User: The target is the adaptor protein ClpS core domain-containing protein from unclassified Bacteroidota.

Target sequence: MTEHSNKPKYTESFLFKDKSAQNLILYNDDFNEFDFVVETLMKICEHNQEQAHQCALIAHLKGKSSVKTGSSLYLKPMKDALVDKGLTASIE

Starting nanobody, numbered sequentially along the chain: QVQLVESGGGLVQAGGSLRLSCAASGFTSSIHIMAWFRRAPGKEREFVAAIFWKAGATFYTDSVKGRFTISRDHAKNTVSLQMNSLRPEDTAVYYCAAITSRWFGGSYSSFDYWGQGTRVTVSA

Predicted structure:
């Protein structure tokens, strides 16, 4: 199968899906330790130690924190990986 | 008996500096996070700054960034808040607080231990 009848539309949809920065949001949860959250943010979201600690603290104190900004295509693998590790995350 | 005892408050003119200190004693569990909060007259207590005890990572509310510095001293079991370029709006009772829990959320979303506070007054 070498063709999609809507290939230009599908390709154009991918190209224009990231018109504005979206946010990967980490939500507070009752099941994880601070150290695990920090380590996971460093590994998955490429935070340095200070950034990961700050985001974890914000989520703890305020219920949620933005942990990465970018296109949905860029953010989705990170969101999926965070969820796979047992964290609660969404792209908003 | 767990205690957090603040010191260093006082009267200072706008543009001046103060250094607050908080001595922690009686903790049977390791301290995880130390923080400063403040309560201005007629307002709710608000977050000022925090430091993760082991890692040293810091976080500040926007209104104090670049003016206040939180630090800790493991040997003295103290946390300090260096307050520079003080403004009348910084007038408040400043409270030291601590988290000993390693858990991220839920019933652990607030500070478990609080000091009695130290008054800071910044005159115009």
């Amino acid at each position: 199968m070498t063709e999609h009848s809507n290939k230009p539309k599908y390709t154009e949809s991918f190209l224009f899906k990231d018109k504005s920065a979206q946010n990967l949001i980490l939500y507070n949860d009752d099941f994880n330790e601070f150290d695990f959250v920090v380590e996971t943010l460093m590994k998955i979201c490429e935070h340095n130690q200070e950034q990961a600690h700050q985001c974890a603290l914000i989520a703890h104190l305020k219920g949620k924190s933005s942990v990465k900004t970018g296109s949905s295509l860029y953010l989705k693998p990170m969101k999926d990986a965070l969820v796979d590790k047992g964290l609660t995350a969404s792209i908003e | 008996q767990v205690q957090l005892v603040e010191s260093g408050g006082g009267l200072v003119q706008a543009g001046g500096s103060l250094r607050l200190s908080c001595a922690a004693s009686g903790f049977t569990s390791s301290i995880h996070i130390m923080a400063w909060f403040r309560r201005a007259p007629g307002k709710e207590r608000e977050f000022v700054a925090a430091i993760f005890w082991k890692a040293g990572a810091t976080f500040y509310t926007d209104s104090v960034k670049g003016r206040f510095t939180i630090s800790r001293d493991h040997a003295k079991n103290t946390v300090s808040l260096q307050m520079n370029s003080l403004r009348p709006e910084d007038t408040a009772v400043y409270y030291c607080a601590a988290i000993t829990s390693r858990w991220f959320g839920g019933s652990y979303s607030s500070f478990d231990y609080w000091g009695q506070g130290t008054r800071v007054t910044v005159s115009a």

All structures and binding effects here are computed, not measured.

How does F104I affect this binder?

Model: In CDR3, F104 sits among target N28, D29, E33, F34, V37, A56 and A59, and its backbone hydrogen-bonds to N32 and H60. The candidate probably underperforms the starting sequence by a wide margin. No reliable binding mode emerges, suggesting that branched isoleucine cannot fill this pocket as the flat ring does.

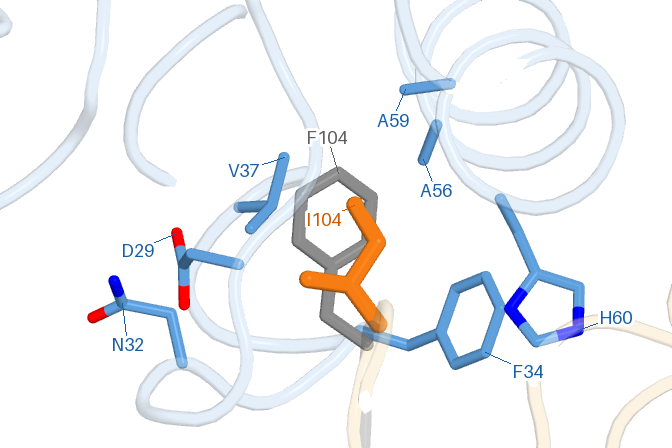
F104I, with the old side chain gray, the new one orange, and target residues including F34, V37 and H60 blue. Dashes in these pictures mark polar contacts in a single prediction; the text counts only contacts that most of the models share.

User: Does S107G gain or lose affinity?

Model: S107, in CDR3, has no stable contact with the target. The candidate gains predicted affinity and becomes the parent sequence. The G107 backbone and binder S110 now hydrogen-bond to target H60, which F104 also contacts, while binder G106 loses its bond to target D30. Glycine may let the loop settle closer to H60.

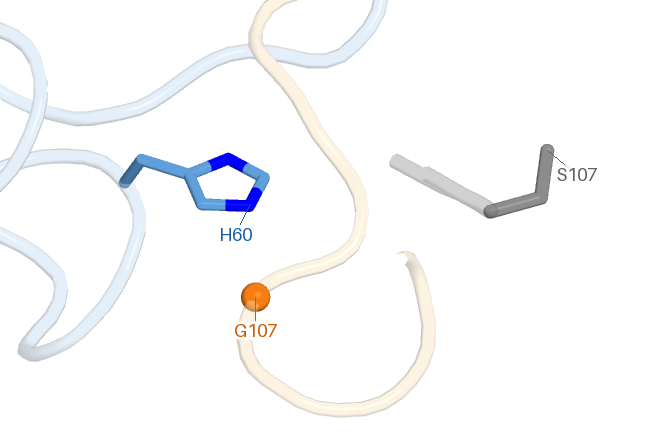
S107G beside target H60, with the old binder overlaid on the new pose.

User: What does A55Q do to complex formation?

Model: A55, in CDR2, rests against target H53. The mutation is predicted to leave complex formation about the same and is not kept. Glutamine also rests on H53, so its extra length seems to be tolerated without adding much.

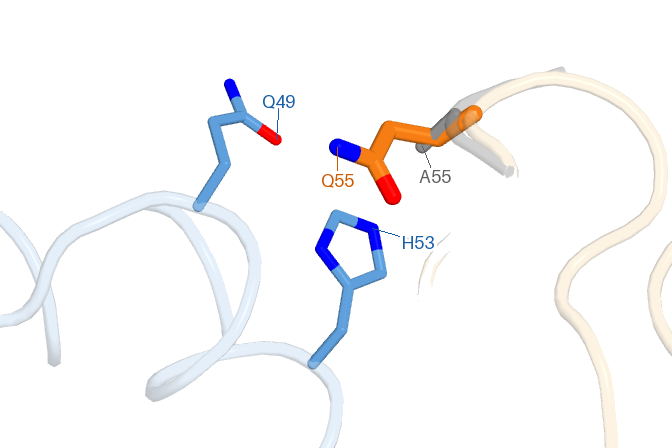
A55Q with target Q49 and H53.

User: How does F104R compare with the parent sequence?

Model: F104 occupies the pocket lined by target F34, V37, A56, A59 and H60. This candidate probably falls far short of the parent sequence. It has no dependable modelled pose, plausibly because burying a charge among largely nonpolar side chains is costly.

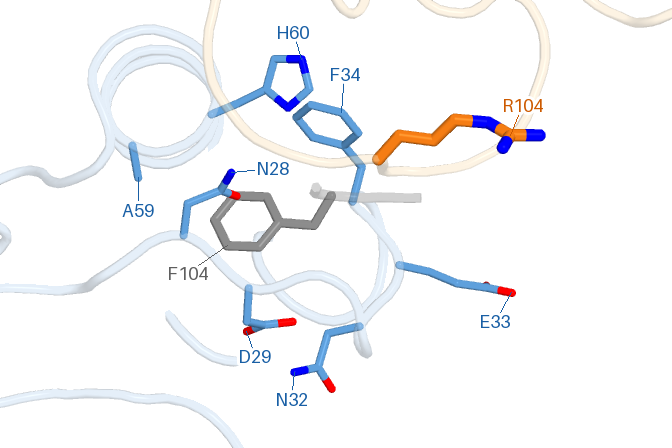
F104R overlaid on the earlier pose, with target residues including D29, F34 and H60.

User: Does affinity rise or fall with F104L?

Model: This replaces the same ring between target F34, V37 and A56. Predicted affinity falls sharply, and the binder's placement becomes uncertain. Since leucine is also nonpolar, the pocket appears to need phenylalanine's size and shape as well.

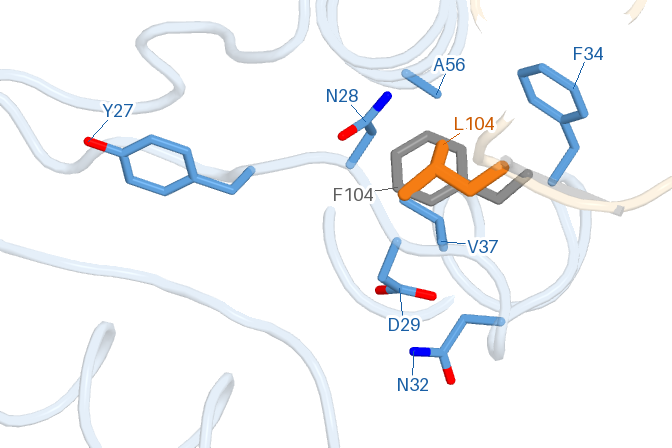
F104L with target residues including F34, V37 and A56.

User: What is the outlook for the complex with G107L?

Model: G107 hydrogen-bonds through its backbone to target H60. Complex formation is predicted to be strongly disfavoured. Leucine only grazes target D30, and binder A55, T58 and Y108 lose their respective contacts with target H53, Q54 and L61. Bulk here may shift the whole binder.

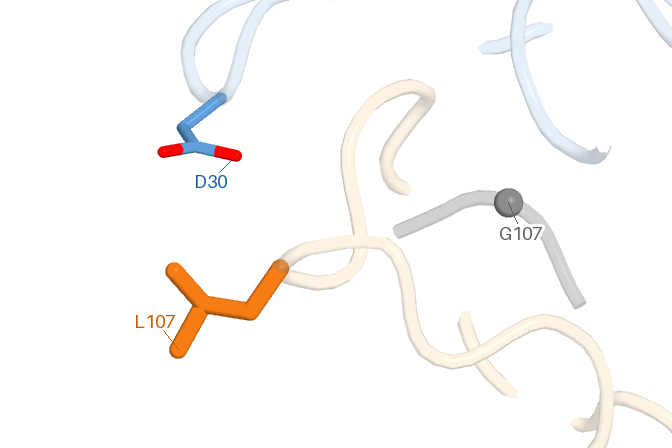
G107L near target D30, with the old binder overlaid on the new pose.

User: How does the binder fare with I33Q?

Model: I33, in CDR1, lies against target F34. The candidate probably performs far worse than the parent sequence. No trustworthy pose results; a polar amide may be a poor partner for that aromatic surface.

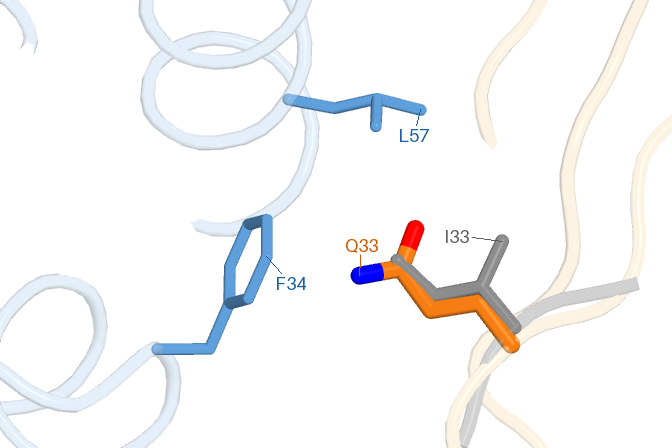
I33Q with target F34 and L57.

User: Is affinity gained or lost with W103G?

Model: W103, in CDR3, covers target F31, N32 and E33. The candidate is predicted to gain affinity and becomes the parent sequence. Glycine only brushes target N32, E33, F34 and H60, and binder R102 loses a salt bridge to E33. The contacts do not explain the gain, though removing the large ring may help the loop fit.

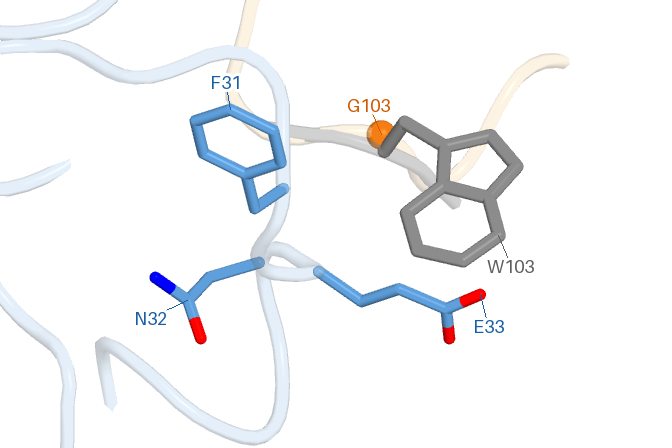
W103G with target F31, N32 and E33.

User: How does H32M affect complex formation?

Model: H32, in CDR1, leans on target F34. Complex formation is predicted to be essentially unaffected, so histidine stays. Methionine keeps that contact, while binder F59 meets target L61, binder I99 meets target H60, and binder R102 pairs with target E33. These additions bring no evident benefit.

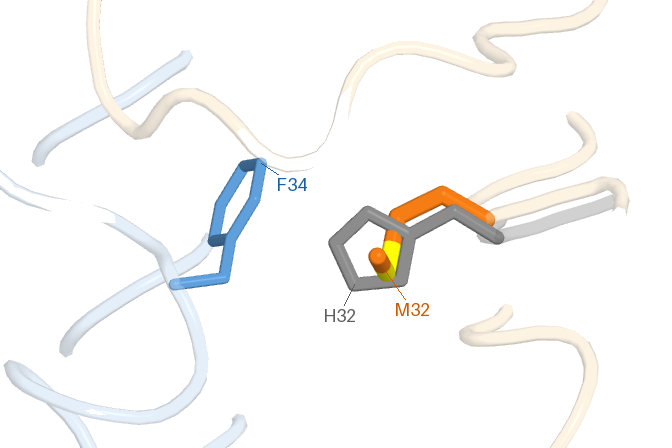
H32M beside target F34.

User: How does G103T measure up?

Model: G103 lightly touches target N32, E33, F34 and H60. The candidate probably matches the parent sequence and is not carried forward. Threonine skims target D30, N32, F34 and H60, and binder R102 gains a salt bridge to target D35. Modest size, more than glycine's flexibility, may be what suits this position.

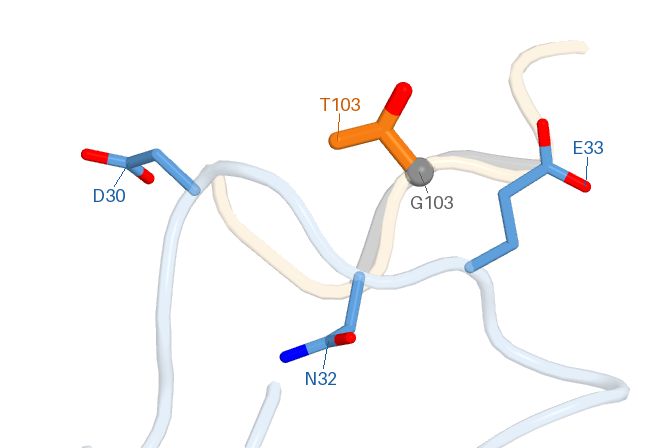
G103T with target D30, N32 and E33.

User: Does G107I strengthen or weaken binding?

Model: G107 supplies a backbone hydrogen bond to target H60. The candidate loses much of its predicted affinity. Isoleucine makes only glancing contact with target N28, H60 and L61. Binder F104 trades target H60 for D29, and binder A55 leaves target H53. As with leucine, the side chain likely prevents a close approach.

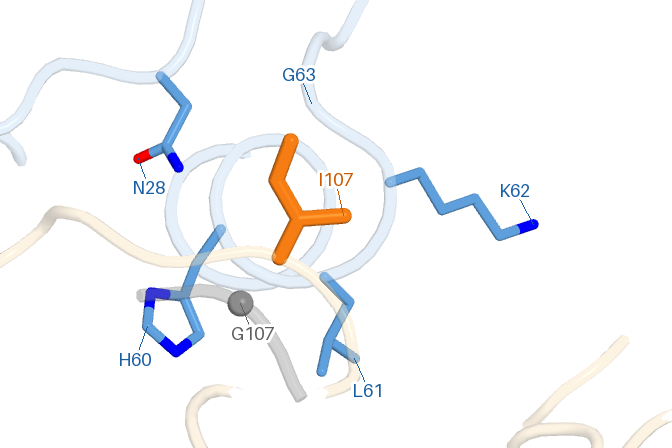
G107I with target residues including N28, H60 and L61.

User: What is expected for the complex with A50V?

Model: A50, in CDR2, just reaches target L57. Complex formation is predicted to be heavily disfavoured, with no well-defined pose. So light a contact does not explain this, but there may be no room for valine's extra methyl groups.

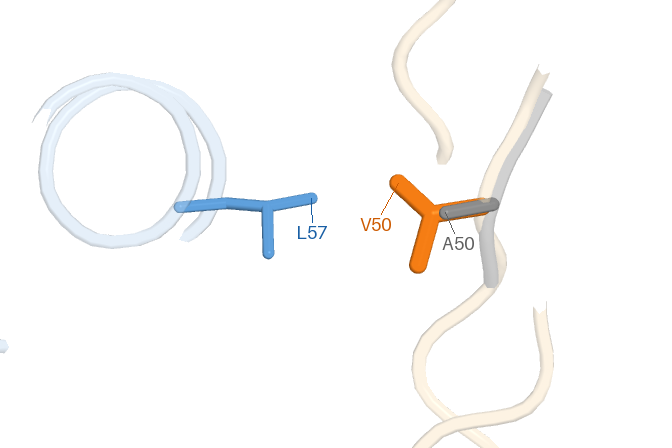
A50V beside target L57.

User: How does F59H perform?

Model: F59, in CDR2, lies across L57 and I58 on a target helix. The candidate probably outperforms the parent sequence, and it takes over that role. Histidine touches the same residues, so the contacts leave the gain unexplained. A smaller, more polar ring may suit a partly exposed site.

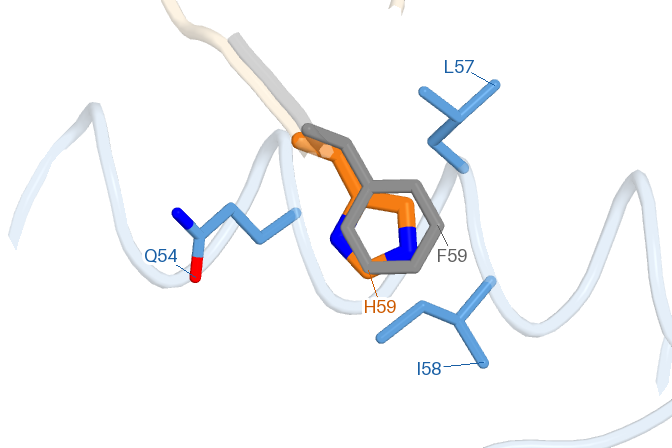
F59H with target Q54, L57 and I58.

User: Which way does G105L move affinity?

Model: G105, in CDR3, shares a backbone-to-backbone hydrogen bond with target D29. Computed affinity drops steeply. The binder cannot be placed with confidence, perhaps because leucine crowds the target loop or distorts the turn beside binder F104.

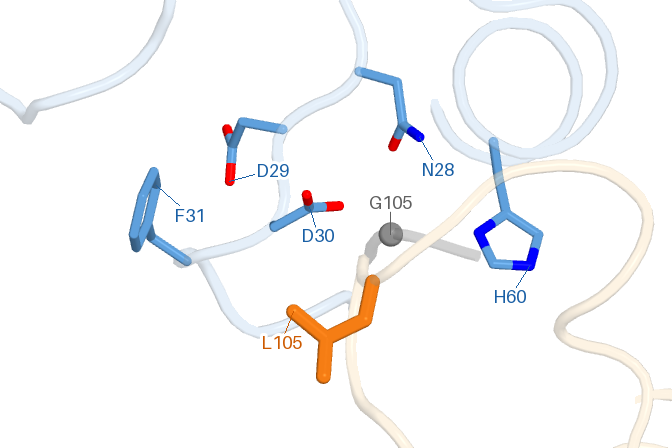
G105L with target residues including D29, D30 and H60.

User: What does F111H mean for complex formation?

Model: F111, in CDR3, presses against target L61. Complex formation is predicted to be much less favourable, and no convincing pose remains. Histidine is probably too polar or too small for this hydrophobic contact, although the same substitution suits binder position 59.

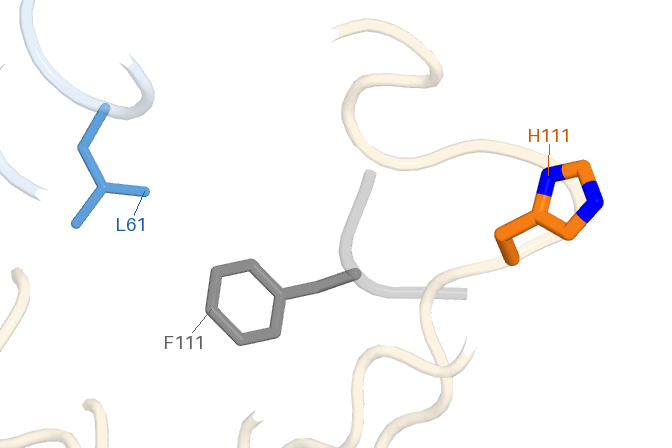
F111H overlaid on the earlier pose, beside target L61.

User: How does F52L/A55Q compare with the parent sequence?

Model: In CDR2, F52 contacts target F34, H53 and L57, while A55 touches H53. The candidate probably does better and becomes the parent sequence. L52 keeps the same partners, and Q55 adds a hydrogen bond to H53.

Elsewhere, binder I33 moves from target F34 to L57, F104 reaches target L26, and G107 bonds to the backbone of target H60. Binder F47 and A57 lose contact with target L61 and E50, respectively. The smaller leucine may let the interface resettle. A55Q alone looks neutral, but in an earlier parent sequence, so neither mutation can take sole credit.

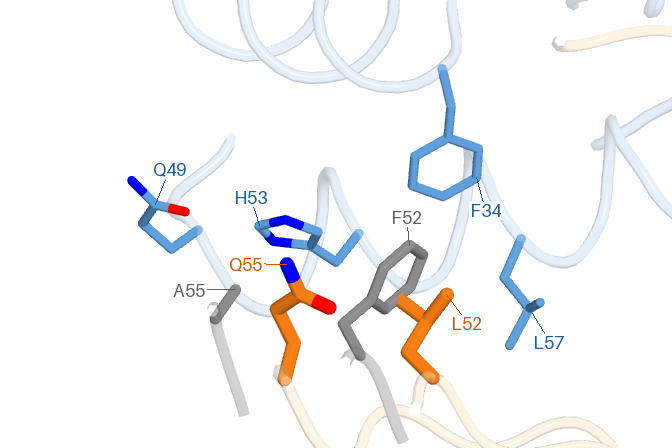
F52L/A55Q with target F34, Q49, H53 and L57.

User: Does F104N/G107F gain or lose affinity?

Model: F104 fills the target pocket from L26 and Y27 across to A59 and H60, and G107 bonds to the H60 backbone. The predicted loss of affinity is large, and no reliable pose is found. The effects cannot be separated, but both an underfilled pocket and crowding at position 107 would agree with earlier candidates.

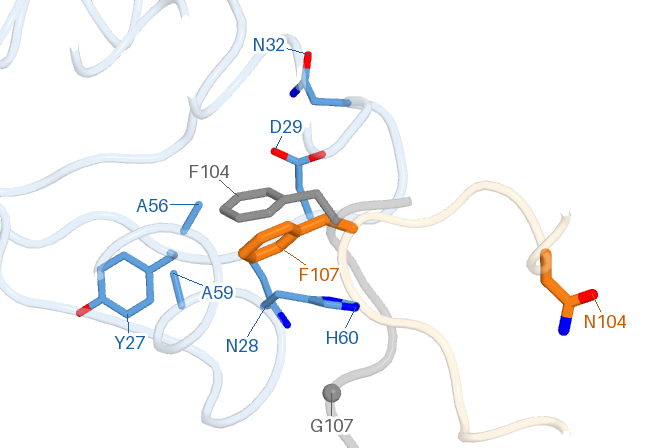
F104N/G107F overlaid on the earlier pose, with target residues including Y27, N32 and H60.

User: Which candidate ranks highest overall?

Model: The one carrying F52L/A55Q/F59H/W103G/S107G is predicted to bind far better than the start, with a confidently modelled interface.

Its sequence is: QVQLVESGGGLVQAGGSLRLSCAASGFTSSIHIMAWFRRAPGKEREFVAAILWKQGATHYTDSVKGRFTISRDHAKNTVSLQMNSLRPEDTAVYYCAAITSRGFGGGYSSFDYWGQGTRVTVSA

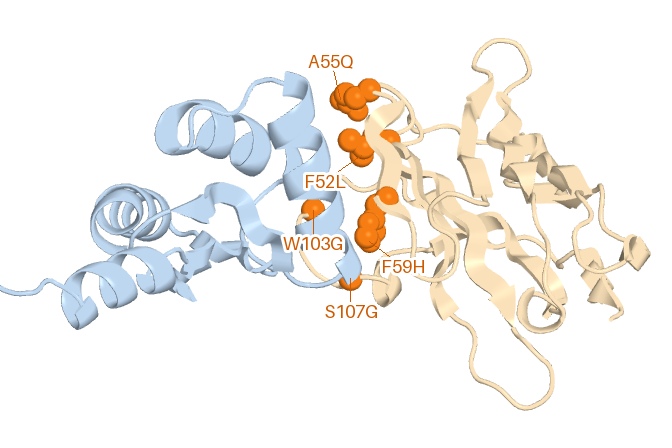
The whole final complex, with the target pale blue, the binder pale orange, and side chains that differ from the start as orange spheres.

User: What does this target want from a binder?

Model: The predictions favour phenylalanine at binder position 104, seated among target L26, F34, V37, A56, A59 and H60. Around it, the backbones of binder R102, F104, G105 and G107 bond to those of target F34, N32, D29 and H60, respectively, and R102 forms a salt bridge with target D35. This loop does best with glycine at 105 and 107 and a small residue, glycine or threonine, at 103.

Along the target helix, the predictions favour nonpolar binder I33 against L57 and binder F111 against L61. In CDR2 they favour histidine at 59 and the L52/Q55 pair by target H53. Binder position 32 accepts histidine or methionine.

The binder changes to avoid are aliphatic or charged replacements at 104, added bulk at 50, 105 or 107, and polar substitutions at 33 or 111.